Fitting a minibinder to a cyanobacterial TIR domain

A protein surface that mixes greasy side chains, charges and exposed backbone sets a binder a hard chemical problem. The greasy parts reward being covered, but any polar group covered along with them loses its water and needs a new partner. The target here, a Toll/interleukin-1 receptor (TIR) domain-containing protein from Synechococcus elongatus, presented such a surface, spread over helices, loops and a short stretch of strand.

The target sequence: MSYSSLGSIEGSQGNSTRPHWSPARSSVVYTPTEIRALTPIYNSVEKLATLPSLWDVFLCHAWDDRQGAAKKLHDRLEERGLQVWSSKKDVGFGVPLLLSIDEGLANARVGIVLVTPALLHRLPTEGITDKDFSELLARDQIIIIVHETTYEALRNVSPLLASRSGLSTAEDSMSTVAAKIAELFGF

The starting design, a 93-residue minibinder: SDADVTVHIFRRGGRILRINLKYRGLKVAVRFEPDASGRENLVFYLAEDHEQTPIGRVPAAGVAAALASDDPAVKRAAIAELKRVLEAYLASQ

Predicted structure:
């Protein structure tokens, strides 16, 4: 994505931030950082469309979020037409995050990790290294969403996950986040 | 039937890649699959069925074209066809 001068609006043609997968009529606005983070995922979704996976999205979240943030995100994604599987297992209570994601991706095209204060509280106890995440993230099937926390807080726990960040509800509502995800699938 | 079916069509470059249906609590994924003669069918699967056993199928060409139609009546007829497959499955349970 080219850098565009804020004071040089149209003469440069470098102001366009709409990714090619987003419909022209969409009101959703993407940042350059989001486009860079989501482009590999978009390419993966196309390749994975021919696989026998029956869920579009696996939603990985802390157990404590199951009736709140995770349910809200789940519902917003389903409103957009995505078929979403949320883990019913308690991440961080004997179910390592990497195993939960691997299990989810066996049945879904894309995994979402909803990073909240509850999830951040549990991640250090799992002993997962950045090398473990590096291999998983290289598959270009994981979207990170931070909710009620920051990418800086995530970086303190896992610099790699934070460096490959996707979306945040600090800038977008859950509905907008869900719209951005749905557009990757060709809505 | 009185219940509405929710239909979401995932497409890229004008091509339909997947159809997701929701009807009376069922979540159904519909895929394009060739039969032995090479003709495309829409094959229906329960999204939760890890065995991936088809619950129905219809020839794709007529239905896919109708779903892409600008004519609301043609599109409604295509949706009704999809709904009939789901109703037949439910009746067999």

All structures here were computed, and each effect on binding was a judgment drawn from a predicted interface, with nothing measured.

The binder met the target with four strands and a loop. Its first strand lay against the target's Tyr42, Phe185 and Phe187, while the others and the loop worked along the target's Pro52 to Asp56 and Glu78 to Gln83. A script chose the swaps, all in the binder, and each mutant was built on and compared with the best design so far, called the template.

The first mutant combined K22P and Q52R. The binder's Lys22 had formed a salt bridge with the target's Glu78, and its Gln52 had hydrogen bonded to the backbone of the target's Pro52 while resting against that residue and Leu54. Computed binding fell sharply, and the mutant could not be placed reliably on the target. Proline removes the charge and a backbone NH from a strand, and arginine may have been too long for the loop site. Either could have been responsible.

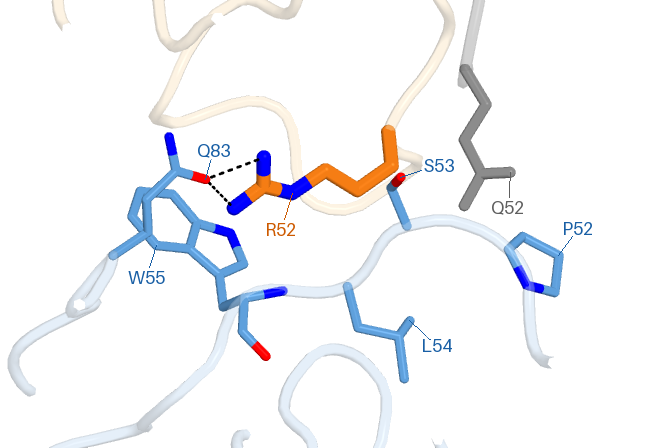
Q52R near the target's Pro52, Leu54 and Trp55, with the old side chain in gray, the new one in orange and target residues in blue. In every panel, a dashed line is a polar contact in that particular model; the discussion ignores those that don't recur across predictions.

N20V changed a binder asparagine that hydrogen bonded to the target's Asp56 and the backbone of Gly81, and lay against Gln83. The swap was predicted to be damaging, and no trustworthy pose emerged. Valine suits a strand, but its side chain cannot hydrogen bond, so it probably left those polar target groups without a partner.

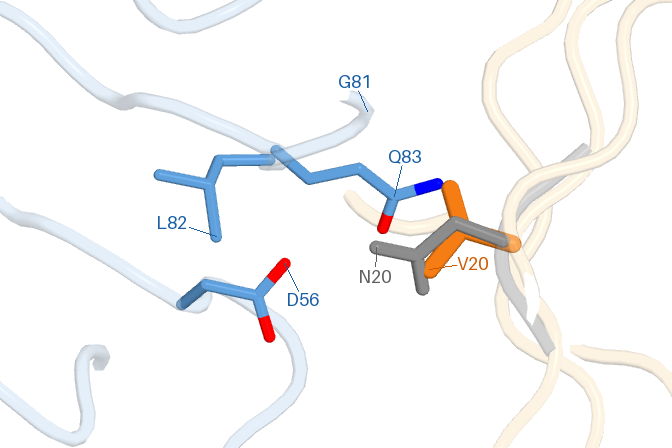
N20V laid onto the template's pose, beside the target's Asp56, Gly81 and Gln83.

V28H altered a residue in the binder's third strand whose backbone hydrogen bonded to the target's Gln83. It was expected to hurt badly, and the binding geometry became uncertain. Histidine could make the same backbone bond in principle, so the contacts did not explain the loss. Perhaps the larger ring disturbed the strand's position.

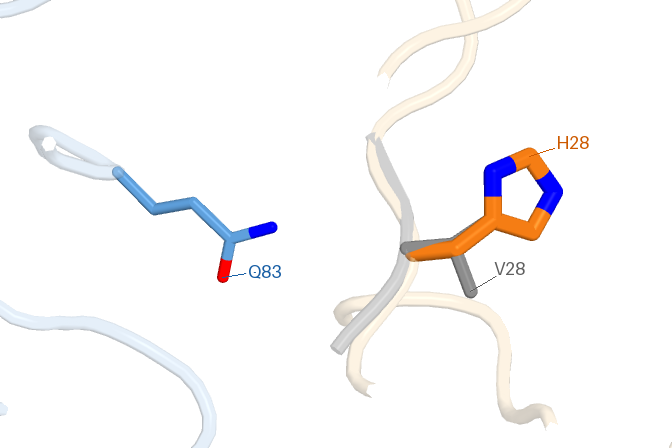
V28H beside the target's Gln83.

F10V and R12Y came together on the first strand. The binder's Phe10 had nestled against the target's Phe185 and Phe187. Its Arg12 had lain along the target's Tyr42 and Glu46 and hydrogen bonded to the backbone of Leu184. The pair was predicted to be strongly deleterious, with no dependable pose. Valine has much less surface to offer the aromatic rings, and tyrosine lacks arginine's charge and flexibility, though this mutant could not separate the two effects.

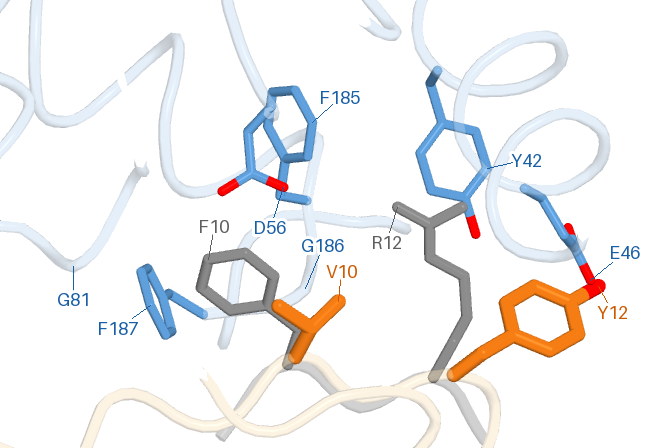
F10V and R12Y laid onto the template's pose, near the target's Tyr42, Glu46, Phe185 and Phe187.

R31E reversed the charge of a binder residue that leaned on the target's Pro52. Computed binding went down steeply, and the prediction settled on no convincing arrangement. Arg31 had no salt bridge with the target to lose, so the reason was unclear. Glutamate may have been too short to cover the proline ring, or may have upset the binder's own charge balance.

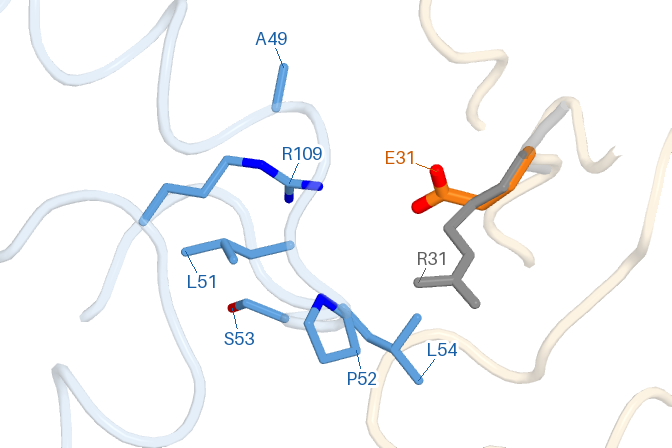
R31E laid onto the template's pose, near the target's Pro52, Leu54 and Arg109.

Another mutant paired A47Q with A68M. Ala47, in the binder's loop, had made a backbone hydrogen bond to the target's Trp55, while Ala68, in a binder helix, had no steady contact with the target. The combination was predicted to be highly advantageous, and it became the template with both swaps carried forward.

Gln47 lay against the target's Trp55 and Gln83, and Met68 still made no lasting contact. Elsewhere, the binder's His8 gained a hydrogen bond to the backbone of the target's Arg80, Phe10 reached the target's Val45, and Asn20 reached its Phe187. The binder's Arg18 lost a hydrogen bond to the target's Ser53 backbone. Glutamine plausibly filled space that alanine had left open, with a polar tip suited to the surroundings, but an indirect contribution from Met68 could not be excluded.

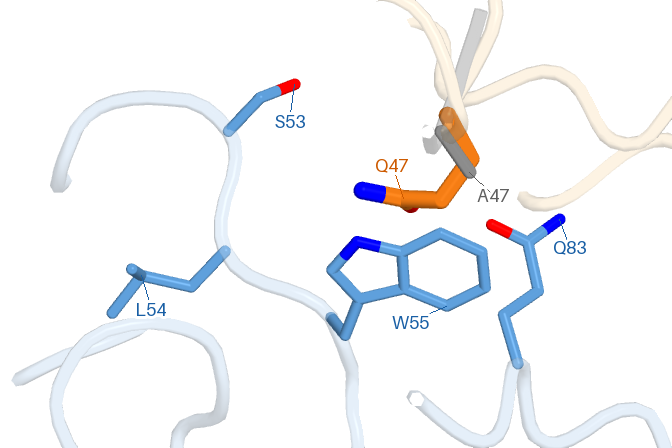
A47Q beside the target's Leu54, Trp55 and Gln83.

F10R was then tried with R18S. In this template the binder's Phe10 sat among the target's Val45, Ala49, Phe185 and Phe187. Its Arg18 hydrogen bonded to the backbone of the target's Leu54 and lay close to the like charge of Arg109. A large drop in computed binding followed, and the pose was unresolved. Any relief of repulsion from serine was apparently outweighed, whether by the lost hydrogen bond or by putting a charge into a greasy patch.

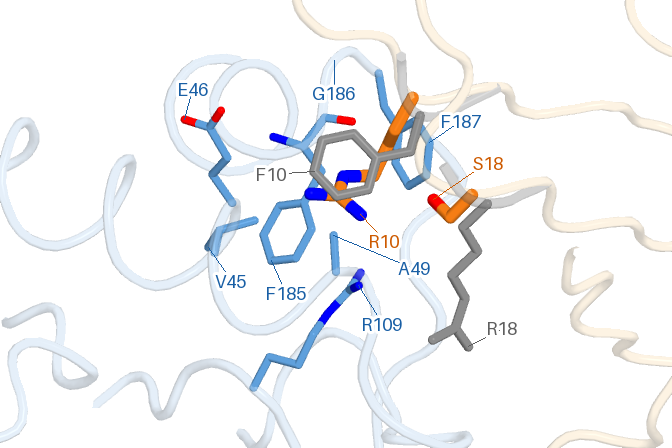
F10R and R18S laid onto the template's pose, near the target's Val45, Phe185, Phe187 and Arg109.

L17P and Q47R replaced the binder's Leu17, which touched the target's Ala49, and Gln47, which lay against the target's Trp55 and Gln83. Together they were expected to do severe harm, and the mutant found no reliable seat. Proline might have distorted the second strand, or arginine might have crowded the loop's contact site.

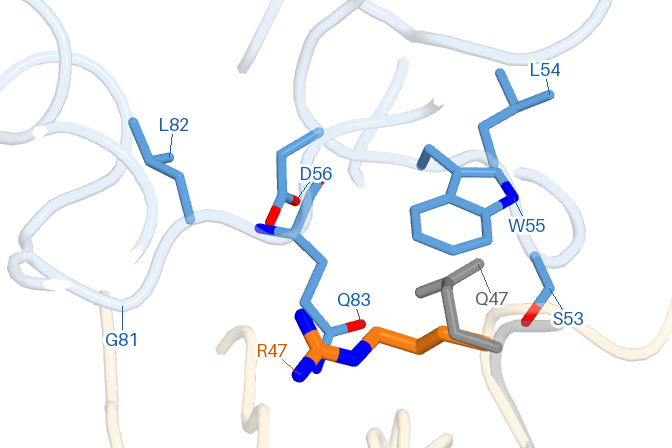
Q47R laid onto the template's pose, near the target's Trp55, Asp56 and Gln83.

R12Q shortened and neutralized the binder's Arg12, which lay along the target's Tyr42 and Glu46 and hydrogen bonded to Tyr42 and the backbone of Leu184. Computed binding went down. Gln12 still hydrogen bonded to Tyr42 and did so to Glu46 as well, but it no longer reached Leu184. The binder also lost the bond from His8 to the target's Arg80, and the contacts of Phe10 with Ala49 and Asn20 with Phe187. Arginine's length and charge probably helped tie the strand to both sides of this site.

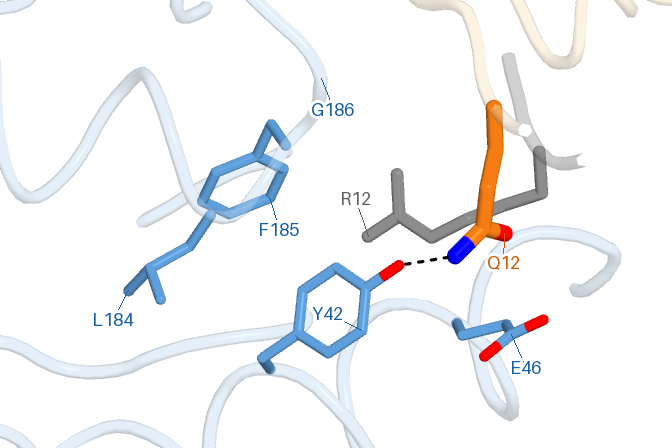
R12Q among the target's Tyr42, Glu46 and Leu184.

R18Q and Q47V came as a pair. The binder's Arg18 had bonded to the backbone of the target's Leu54, close to Arg109, and Gln47 had covered part of the target's Trp55 and Gln83. The mutant was predicted to be very damaging, and its placement was uncertain. Both replacements were shorter and may have fallen short of their partners. Once more, removing the charge near Arg109 did not rescue a double swap.

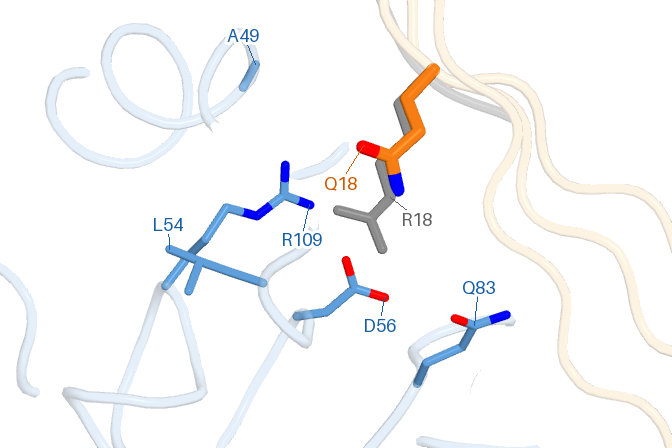
R18Q laid onto the template's pose, near the target's Leu54, Asp56 and Arg109.

F10R was also tested alone, replacing the binder ring that sat against the target's Val45, Ala49, Phe185 and Phe187. The prediction was strongly deleterious, with no credible pose. This swap was therefore enough to account for the earlier result with R18S, leaving serine's own effect unknown. Burying a charge is costly, and the patch probably needed a broad nonpolar side chain that neither arginine nor valine supplied.

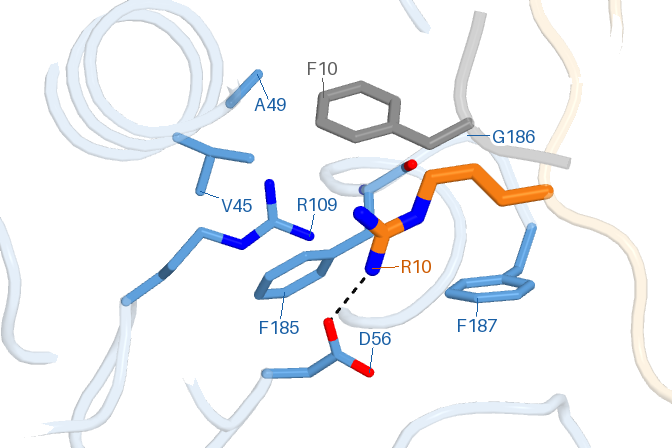
F10R among the target's Val45, Ala49, Phe185 and Phe187.

H8T changed the binder histidine that hydrogen bonded to the backbone of the target's Arg80 and rested against Arg80, Gly81 and Phe187. Computed binding dropped a long way, and the complex could not be modelled with confidence. Threonine can hydrogen bond, but it likely lacked the reach and flat face needed to serve these neighbors at once.

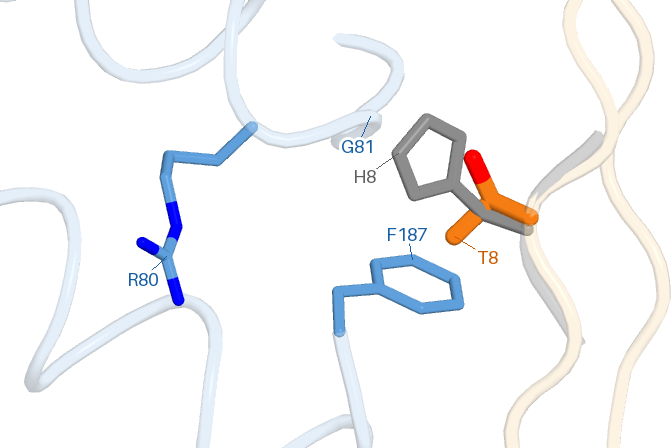
H8T laid onto the template's pose, beside the target's Arg80, Gly81 and Phe187.

I9P put a proline into the binder's first strand, where Ile9 only grazed the target's Gly186 and Phe187. The swap was predicted to be beneficial, and this mutant became the template, keeping A47Q and A68M. Pro9 made similarly faint contact, now also with the target's Phe185. The binder's Arg12, however, gained a salt bridge with the target's Glu46 and a hydrogen bond to the Tyr42 backbone, while Arg18 lost its bond to the target's Leu54. Proline often disrupts strands, but here its rigidity may have held the backbone in a shape that presented Arg12 better.

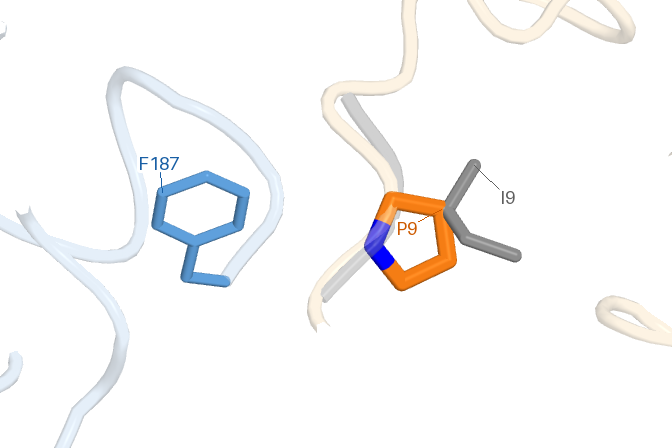
I9P beside the target's Phe187.

L17N made a polar residue of the binder leucine that rested on the target's Ala49. It was expected to hurt. Asn17 scarcely brushed Ala49, and other contacts shifted. The binder's Phe10 left the target's Val45 and picked up Gly81 and Leu82, His8 lost its bond to Arg80 and its contact with Phe187, and Arg31 gained a bond to the target's Pro52 backbone. Leucine's nonpolar bulk probably helped keep the first strand seated.

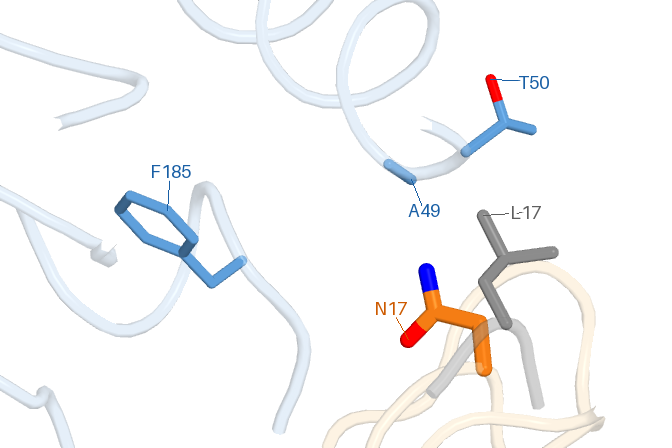
L17N near the target's Ala49, Thr50 and Phe185.

N20T was combined with Q47Y. The binder's Asn20 had hydrogen bonded to the target's Asp56 and Gly81 backbone and touched Gln83 and Phe187. Gln47 lay against the target's Trp55 and Gln83, and in this template also bonded to the Leu54 backbone. The pair was predicted to be heavily damaging and gave no settled pose. Threonine, branched like the valine tried earlier, may have failed to reproduce the amide's bonds, and tyrosine may have been too bulky. Their shares of the loss were unknown.

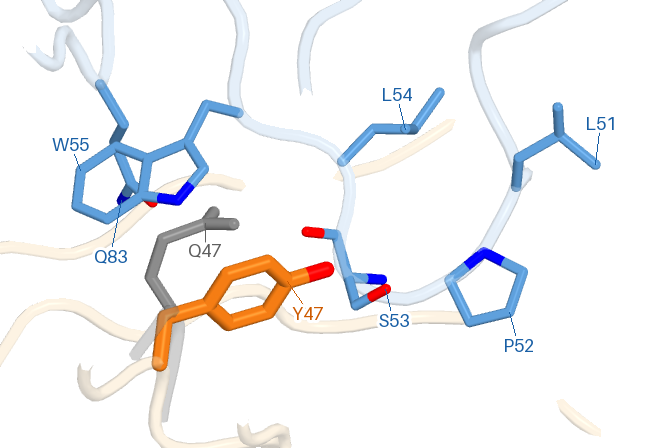
Q47Y laid onto the template's pose, near the target's Leu54, Trp55 and Gln83.

H8E put an acid in place of the binder's His8, which bonded to the target's Arg80 backbone and lay against Arg80, Gly81 and Phe187. Computed binding plunged, and the pose was again in doubt. A nearby arginine might seem to invite glutamate, but the existing hydrogen bond went to its backbone. As with threonine, losing the ring was the likely cost, perhaps worsened by the target's acidic Glu78 and Glu79.

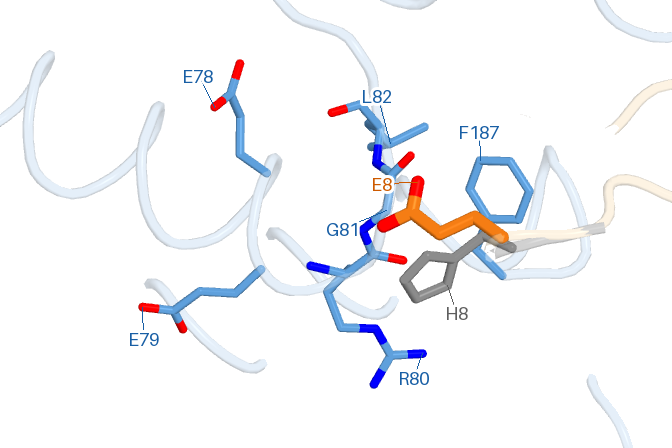
H8E laid onto the template's pose, near the target's Glu78, Glu79, Arg80 and Phe187.

The best design overall carried I9P, A47Q and A68M. It was predicted to bind far better than the starting design, with a confidently modelled interface.

Its sequence: SDADVTVHPFRRGGRILRINLKYRGLKVAVRFEPDASGRENLVFYLQEDHEQTPIGRVPAAGVAAALMSDDPAVKRAAIAELKRVLEAYLASQ

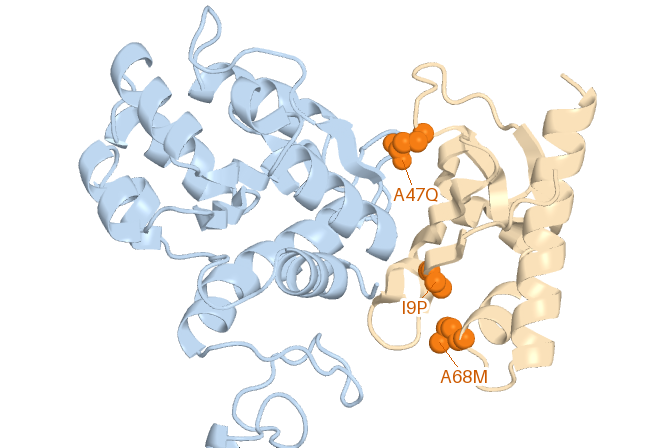
The final complex, with the target in pale blue, the binder in pale orange and the side chains that differ from the start as orange spheres.

Against this target, the predictions favored a first strand with histidine at binder position 8 for the target's Arg80 and Phe187, a large nonpolar ring at 10 for the patch around Phe185, and arginine at 12 to span Tyr42, Glu46 and Leu184. Proline at 9 appeared to support that arrangement. They also favored leucine at 17 over the target's Ala49, asparagine at 20 for Asp56 and Gly81, valine at 28 by Gln83, and arginine at 31 on Pro52. Glutamine at 47 fitted against the target's Trp55 and Gln83, and the binder's Lys22 and Lys27 paired with Glu78, although none of these three was tested alone.

The changes to avoid, by the same predictions, were a charge in the greasy patch, an acid at binder position 8 or 31, a bulky ring at 28, and shorter or chemically mismatched replacements for side chains that served several target groups at once.